An antibody Fv modelled against FliW

The target is the flagellar assembly factor FliW from Microbacteriaceae, or possibly one domain of it. Its site combines a hydrophobic patch with loops and several charged side chains.

Target sequence: MNLTFIAPPPGFDPHTVFDLTTVEGAAGLYTLEDVDGADLRLFLVAPQLFVPDYSPELTTEHFAPLGAADASDVDVFVVASIEDGAPVVNLLAPILVNPSTLSATQVILDEKDWPLRAELIRPAA

Starting Fv: VH: EVQLQQSGPELVKPGASVKMSCKASGYTLDNDETHWVKQKPGQGLEWIGYIYPGKGIIKYNEKFKGKATLTSDKSSSTAYMELSSLASEDSAVYYCARQYGIFGIDYWGQGTLVTVSA VL: NIMMTQSPSSLAVSAGEKVTMSCKSSQSLKSEEFGLNFLAWYQQKPGQSPKLLIYWAKTRDSGVPDRFTGSGSGTDFTLTISSVQAEDLAVYYCHQTISGPTFGGGTKLEIK

Here is the predicted structure of the unmutated complex.
């Protein structure tokens, strides 16, 4: 999926065009790669699969710039990295994607209770 | 509670087909991969394939293409595997299992015993 | 496809002893640049379905005793049981999910 960010993600200036690709054998894990070969790559997790209690309240200011009419029109991803052999995710600054317009943005949630670093734990049944 | 309940044992003749079921509860079948695994008596585990209904994806181990057919039914939360042209080497326990994304396979059904007898 | 080789194929030990079993893959199971090892260990007790013990090579699943330790990275992985208990009688399988999921041949652990 080729995405255009409405502004460069923090740390990736001036790059706005990225390919979002699934990782084979790891459903819910994605790569986000710069299309111009600048060797910029992020790993994203779909939090609805792995953090079932993560339901950030998105505002019109978050999703309207993506051409979305309400929050249900955007997909939410979180940036993942590896610490001590296990993934940690940034729940404070999700990446929003409108799959209809192929536009994306990273937002910082105003509130405070979402952690910048959250360990992924396999949910109990 | 996540559970995978498989259909009962099958005694079948060579050349026949069998269709077994795997009923999922405690989660939405469409959101995860359902894998199928063969285990012959006293032997190891052999991956057959998976179905990811929410993405419309089905993948097979090359060895099982033409032998196994994977389907699902959202309304009943049930995955199915059909085995065709059964032969004695198809006698095994067949498991369904949920792969929960990057965590891997976390829950297994109890297995369906298939016995092919002349 | 990624071949998974386990050794030994079987072993027998007395309760309280330490055991180590090996799993080797034909290709790296460590995701490129992300650095996560897509390697899991399963325990299958006689007459039972497999049970998840360890995922991501080293992370114990909830309820798995501390005596079970996963280690290794890339192509070489180890499962260690520090003090074997009678209930550890099982076949242990490694499993990769990075490309066309495959299982190792298993290591059968018997308690004398």
């Amino acid at each position: 999926m080729n995405l255009t960010f409405i502004a460069p993600p923090p740390g990736f200036d001036p790059h706005t065009v990225f390919d979002l690709t699934t990782v084979e054998g790891a459903a819910g894990l994605y790569t986000l790669e710069d299309v111009d070969g600048a060797d910029l790559r992020l790993f994203l997790v779909a939090p609805q699969l792995f953090v079932p209690d993560y339901s950030p309240e998105l505002t019109t200011e978050h999703f309207a710039p993506l051409g979305a009419a309400d929050a249900s029109d955007v997909d939410v991803f979180v940036v993942a990295s590896i610490e001590d052999g296990a993934p940690v995710v940034n729940l404070l600054a999700p990446i929003l994607v409108n799959p209809s317009t192929l536009s994306a943005t990273q937002v910082i949630l105003d509130e405070k209770d979402w952690p910048l670093r959250a360990e992924l734990i396999r949910p109990a049944a | 509670e996540v559970q995978l309940q498989q259909s009962g044992p099958e005694l079948v003749k060579p050349g026949a087909s069998v269709k077994m079921s795997c009923k999922a509860s405690g989660y939405t079948l469409d959101n995860d991969e359902t894998h199928w695994v063969k285990q012959k008596p006293g032997q190891g585990l052999e991956w057959i394939g998976y179905i990811y209904p929410g993405k419309g994806i089905i993948k097979y181990n090359e060895k099982f293409k033409g032998k196994a057919t994977l389907t699902s039914d959202k309304s009943s939360s049930t995955a199915y595997m059909e085995l065709s042209s059964l032969a004695s080497e198809d006698s095994a326990v067949y498991y369904c299992a949920r792969q929960y994304g990057i965590f891997g396979i976390d829950y297994w059904g109890q297995g369906t015993l298939v016995t092919v007898s002349a | 496809n990624i071949m998974m080789t386990q050794s030994p194929s079987s072993l027998a030990v007395s309760a309280g002893e330490k055991v180590t079993m090996s799993c080797k893959s034909s290709q790296s199971l460590k995701s490129e640049e992300f650095g996560l090892n897509f390697l899991a260990w399963y325990q299958q007790k006689p007459g039972q379905s497999p049970k998840l013990l360890i995922y991501w090579a080293k992370t114990r699943d909830s309820g798995v005793p501390d005596r079970f330790t996963g280690s290794g990275s890339g192509t070489d992985f180890t499962l260690t049981i520090s003090s074997v208990q009678a209930e550890d009688l099982a076949v242990y399988y490694c499993h990769q999910t990075i490309s066309g999921p495959t299982f190792g041949g298993g290591t059968k652990l018997e308690i004398k």

Numbering runs sequentially along each chain, without an antibody scheme, and residues with no chain label belong to the target. All structures and outcomes here are model predictions, untested by experiment.

The first candidate carries heavy-chain Y100I, replacing a CDR-H3 tyrosine that hydrogen-bonds to the L49 backbone and lies against L49 and P123. The result is a predicted loss, with no reliable binding pose. Isoleucine has neither the ring nor the hydroxyl, and either may matter.

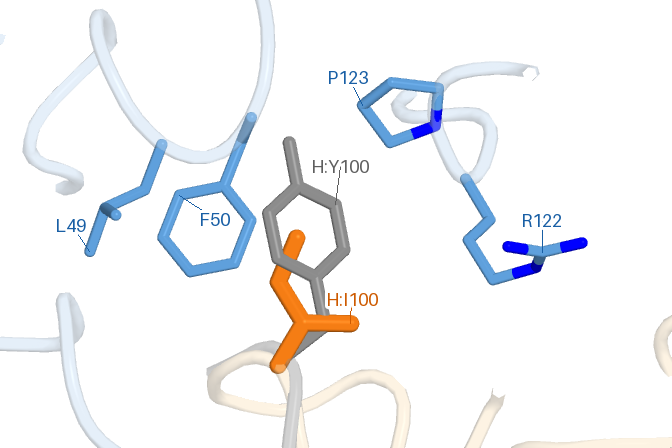
Heavy-chain Y100I near L49, F50, R122 and P123, with the old side chain gray, the new one orange and target residues blue. Here and below, any dashes link polar atoms that lie close in one sampled model; the text follows the consensus of the predictions, so the two can differ.

The next candidate pairs heavy-chain F103I with light-chain L36M. The phenylalanine rests on F50, L120, I121 and R122, and the leucine on I82 and P87. It comes out behind in the prediction and cannot be placed with confidence. Both replacements are hydrophobic, so shape is the likelier problem, at either position.

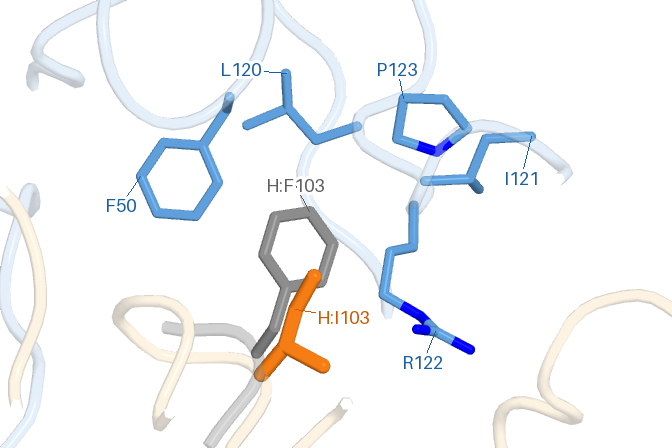
Heavy-chain F103I beside F50 and L120 through P123.

In CDR-L1, light-chain E33D and F34Q alter a glutamate salt-bridged to R41 and a phenylalanine touching L29, F43, A80, S81 and I82. The pair is predicted to be harmful, leaving the pose uncertain. Polar glutamine probably suits this largely nonpolar surface poorly, though the shorter acid may contribute.

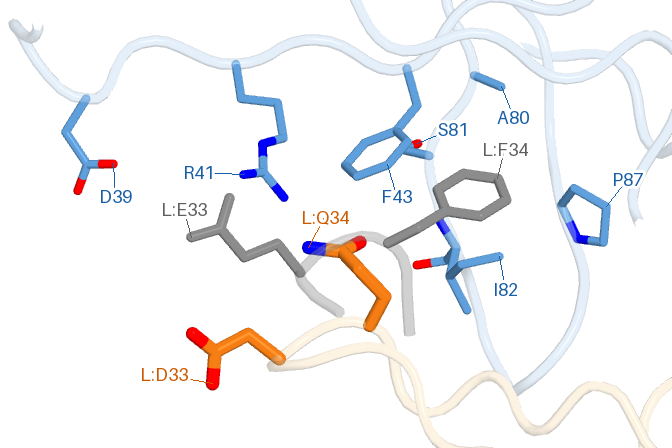
Light-chain F34Q and E33D, overlaid on the earlier design's pose, near R41, F43, A80, S81 and I82.

Heavy-chain E33Y and light-chain E32D replace two glutamates, the first grazing A27 and the second R41 and F43. This candidate brings a predicted gain and becomes the best design so far. The tyrosine lies on G25 and A27 and hydrogen-bonds to the G25 and A26 backbone, while the aspartate makes no lasting contact. Heavy-chain Y52 also reaches A27. Small target side chains leave this loop's backbone accessible, which plausibly suits tyrosine, although its effect is not isolated.

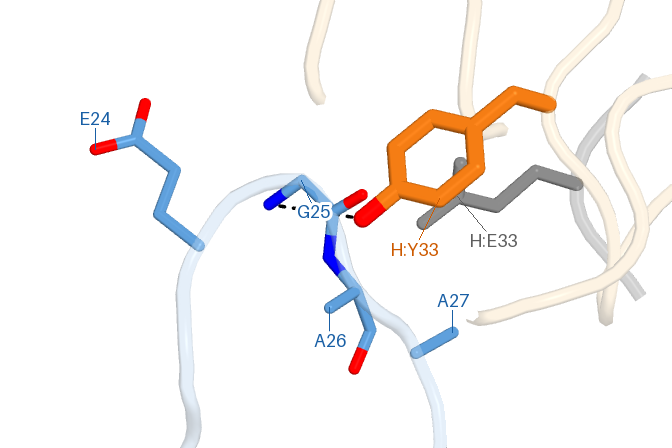
Heavy-chain E33Y at the loop from E24 to A27.

On that background, light-chain E33G removes the glutamate that leans on R41 and F43 and pairs with the arginine's charge. The substitution is predicted to be helpful and is kept. Glycine only brushes those residues, but light-chain D32 takes over the salt bridge. Added flexibility or less crowding of negative charges may explain the gain.

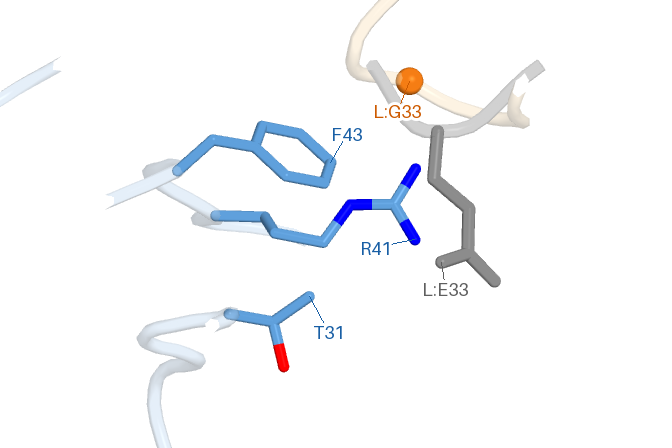
Light-chain E33G near T31, R41 and F43.

Light-chain Y55Q and W56Y change a framework tyrosine lying against R122 and a CDR-L2 tryptophan covering A86 and P87. A large predicted loss follows, and no dependable pose emerges. Both reduce aromatic surface, which may be needed to cover the arginine or the proline.

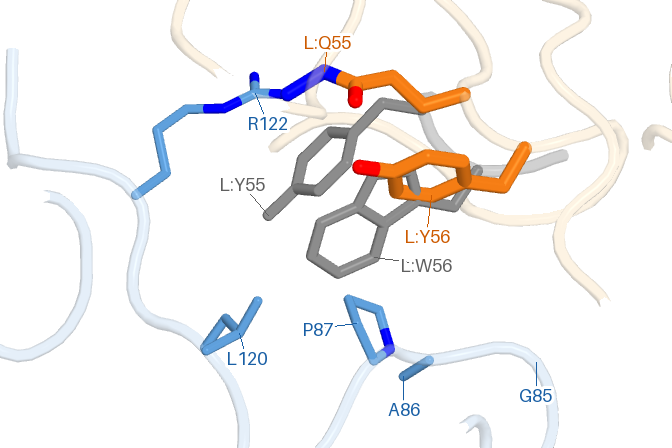
Light-chain W56Y and Y55Q near A86, P87, L120 and R122.

Heavy-chain Y33E restores glutamate where tyrosine grips the G25 to A27 backbone, while heavy-chain F103L replaces the ring on F50 and L120 to R122. The candidate falls far behind in the prediction, its placement unresolved. Losing either ring could be responsible, and both changes echo earlier results at these positions.

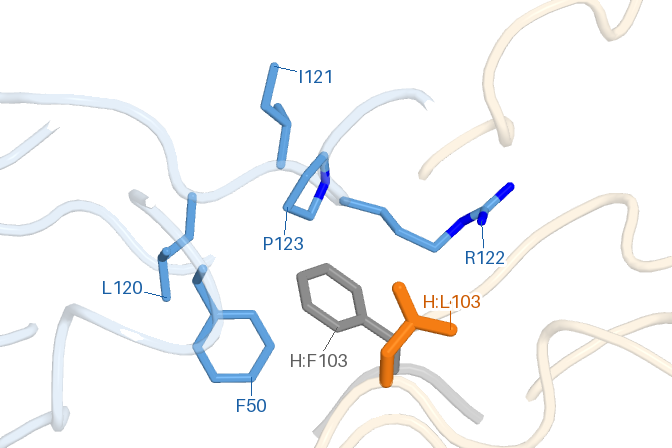
Heavy-chain F103L beside F50 and L120 through P123.

Heavy-chain I57H and I102F replace one isoleucine with no stable target contact and another touching A26, L29 and F50. This candidate comes out ahead in the prediction, and both substitutions are carried forward. The histidine stays clear of the target, whereas the phenylalanine keeps the old contacts and adds V45, P87 and L120. Light-chain L36 gives up P87 and light-chain F38 gives up A26. Fuller occupation of the hydrophobic patch is the likely benefit, though the two substitutions are not tried separately.

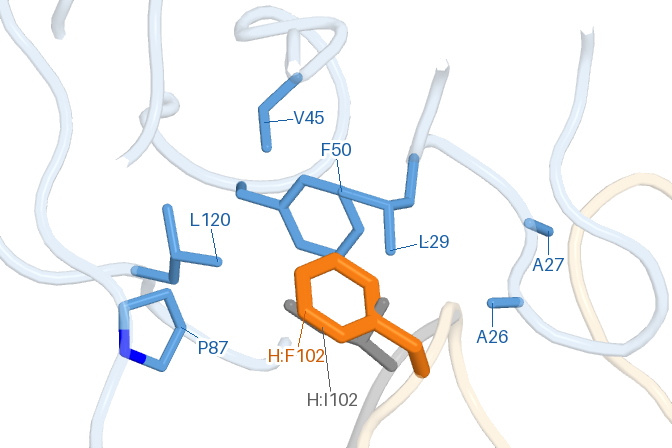
Heavy-chain I102F among A26, L29, V45, F50, P87 and L120.

Light-chain I98L alters a CDR-L3 residue that makes no regular contact with FliW. It is predicted to be harmless, but without a gain it is not adopted. Leucine is equally uninvolved, and a new salt bridge between light-chain K58 and D84 brings no evident advantage.

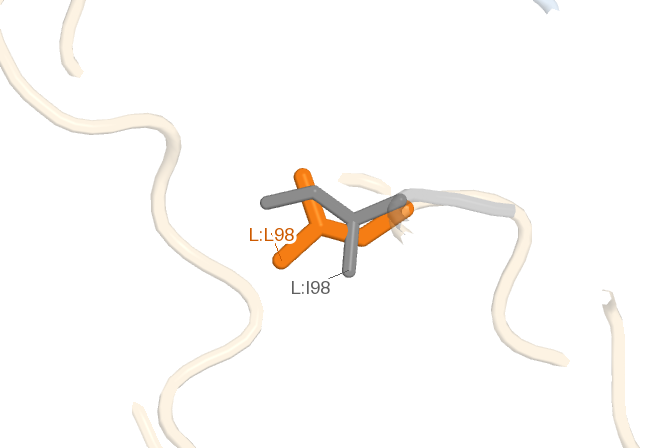
Light-chain I98L, with no target residue close enough to draw.

Heavy-chain Q99L replaces a glutamine hydrogen-bonded to the G25 backbone, and light-chain G35E a glycine just reaching I82. Together they give a large predicted loss. Leucine cannot make that hydrogen bond, and heavy-chain Y33 loses its bonds to A26 and A27. The glutamate sits against nonpolar I82. A disrupted backbone network, a poorly placed charge, or both could be responsible.

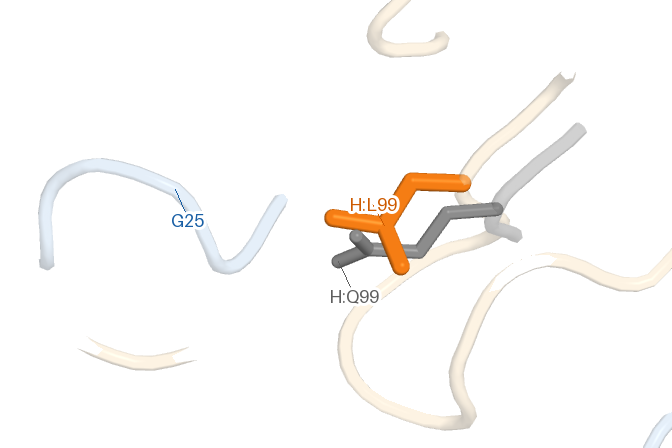
Heavy-chain Q99L next to G25.

Heavy-chain Y52F removes a hydroxyl from the ring on A27, and heavy-chain F103Y adds one to the ring on F50 and L120 to R122. The combination is predicted to be harmful. The new phenylalanine still meets A27, but the new tyrosine trades L120 for P123, and heavy-chain Y100 loses contact with F50 and R122. The added hydroxyl may unsettle CDR-H3 packing, though the missing one could also matter.

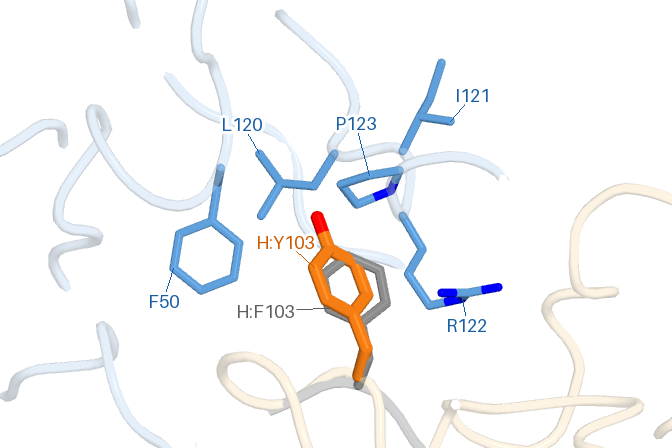
Heavy-chain F103Y beside F50 and L120 through P123.

Heavy-chain N31D changes an asparagine touching L49, and light-chain S31P a serine without a persistent contact. The candidate comes out about level in the prediction and is set aside. Neither new residue engages the target, and light-chain D32 exchanges its R41 salt bridge for a backbone hydrogen bond. The lost contacts appear dispensable.

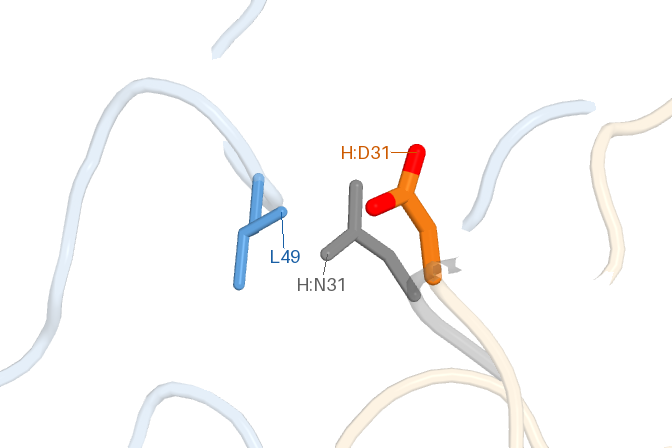
Heavy-chain N31D next to L49.

Heavy-chain Y100W enlarges the ring that bonds to the L49 backbone and touches F50, R122 and P123, while light-chain D61R reverses a charge paired with R122. The predicted loss is large. Tryptophan meets F50, I121 and P123 but loses L49. The arginine only skims A124 and A125, and heavy-chain D106 also releases R122. Losing both salt bridges and the backbone bond could explain the drop, with neither substitution singled out.

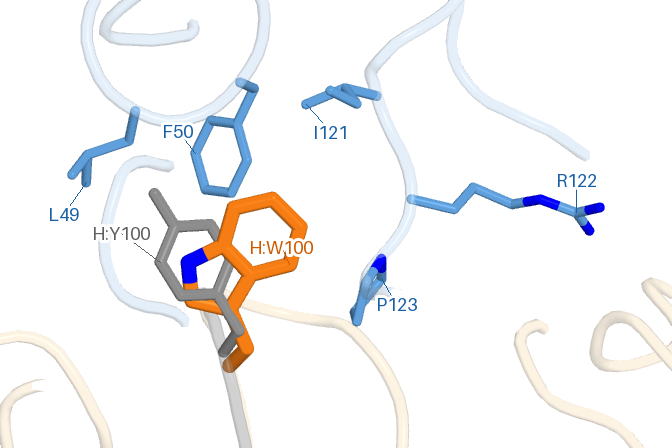
Heavy-chain Y100W near L49, F50, I121, R122 and P123.

Heavy-chain G54E joins light-chain S31P, at two positions lacking consistent target contacts. The pair is predicted to be neutral, so the best design so far stands. The glutamate finds no partner, the proline grazes F43, and light-chain D32 again switches to a backbone bond with R41, apparently at little cost.

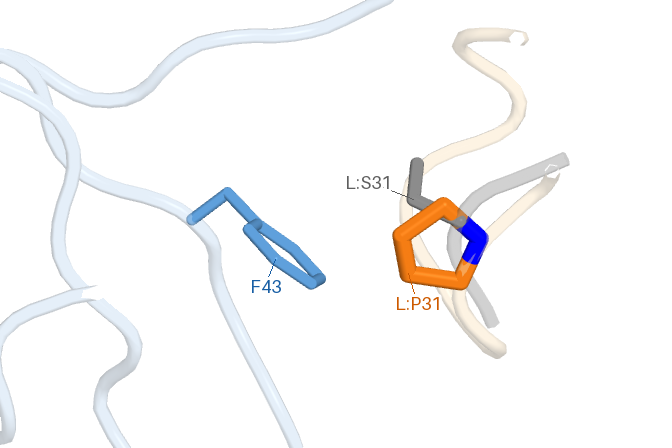
Light-chain S31P near F43.

The best design overall carries heavy-chain E33Y, I57H and I102F with light-chain E32D and E33G. It comes out far ahead of the start in the prediction, with a confidently modelled interface.

Final Fv: VH: EVQLQQSGPELVKPGASVKMSCKASGYTLDNDYTHWVKQKPGQGLEWIGYIYPGKGHIKYNEKFKGKATLTSDKSSSTAYMELSSLASEDSAVYYCARQYGFFGIDYWGQGTLVTVSA VL: NIMMTQSPSSLAVSAGEKVTMSCKSSQSLKSDGFGLNFLAWYQQKPGQSPKLLIYWAKTRDSGVPDRFTGSGSGTDFTLTISSVQAEDLAVYYCHQTISGPTFGGGTKLEIK

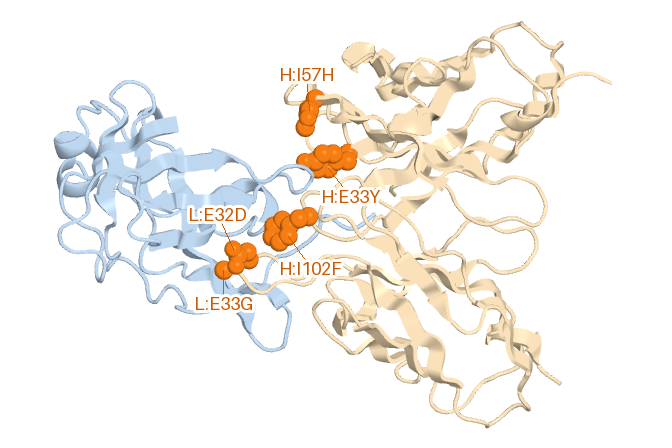
The final complex, with FliW pale blue, the Fv pale orange and side chains that differ from the start as orange spheres.

For this target, the predictions favor aromatic coverage of the hydrophobic surfaces: phenylalanines at heavy-chain 102 and 103 around F50 and L120, phenylalanine at light-chain 34 near F43 and I82, and tryptophan at light-chain 56 over P87. They favor hydrogen bonds to exposed backbone, from heavy-chain Y33 and Q99 at the G25 loop and heavy-chain Y100 at L49. Acids at heavy-chain 106 and light-chain 61 complement R122, while the R41 salt bridge looks negotiable and glycine is preferred to glutamate at light-chain 33.

The changes to avoid, mostly judged in pairs, are shrinking these rings, enlarging heavy-chain Y100 or F103, removing backbone hydrogen bonds, placing a positive charge by R122, and putting polar or charged side chains against I82.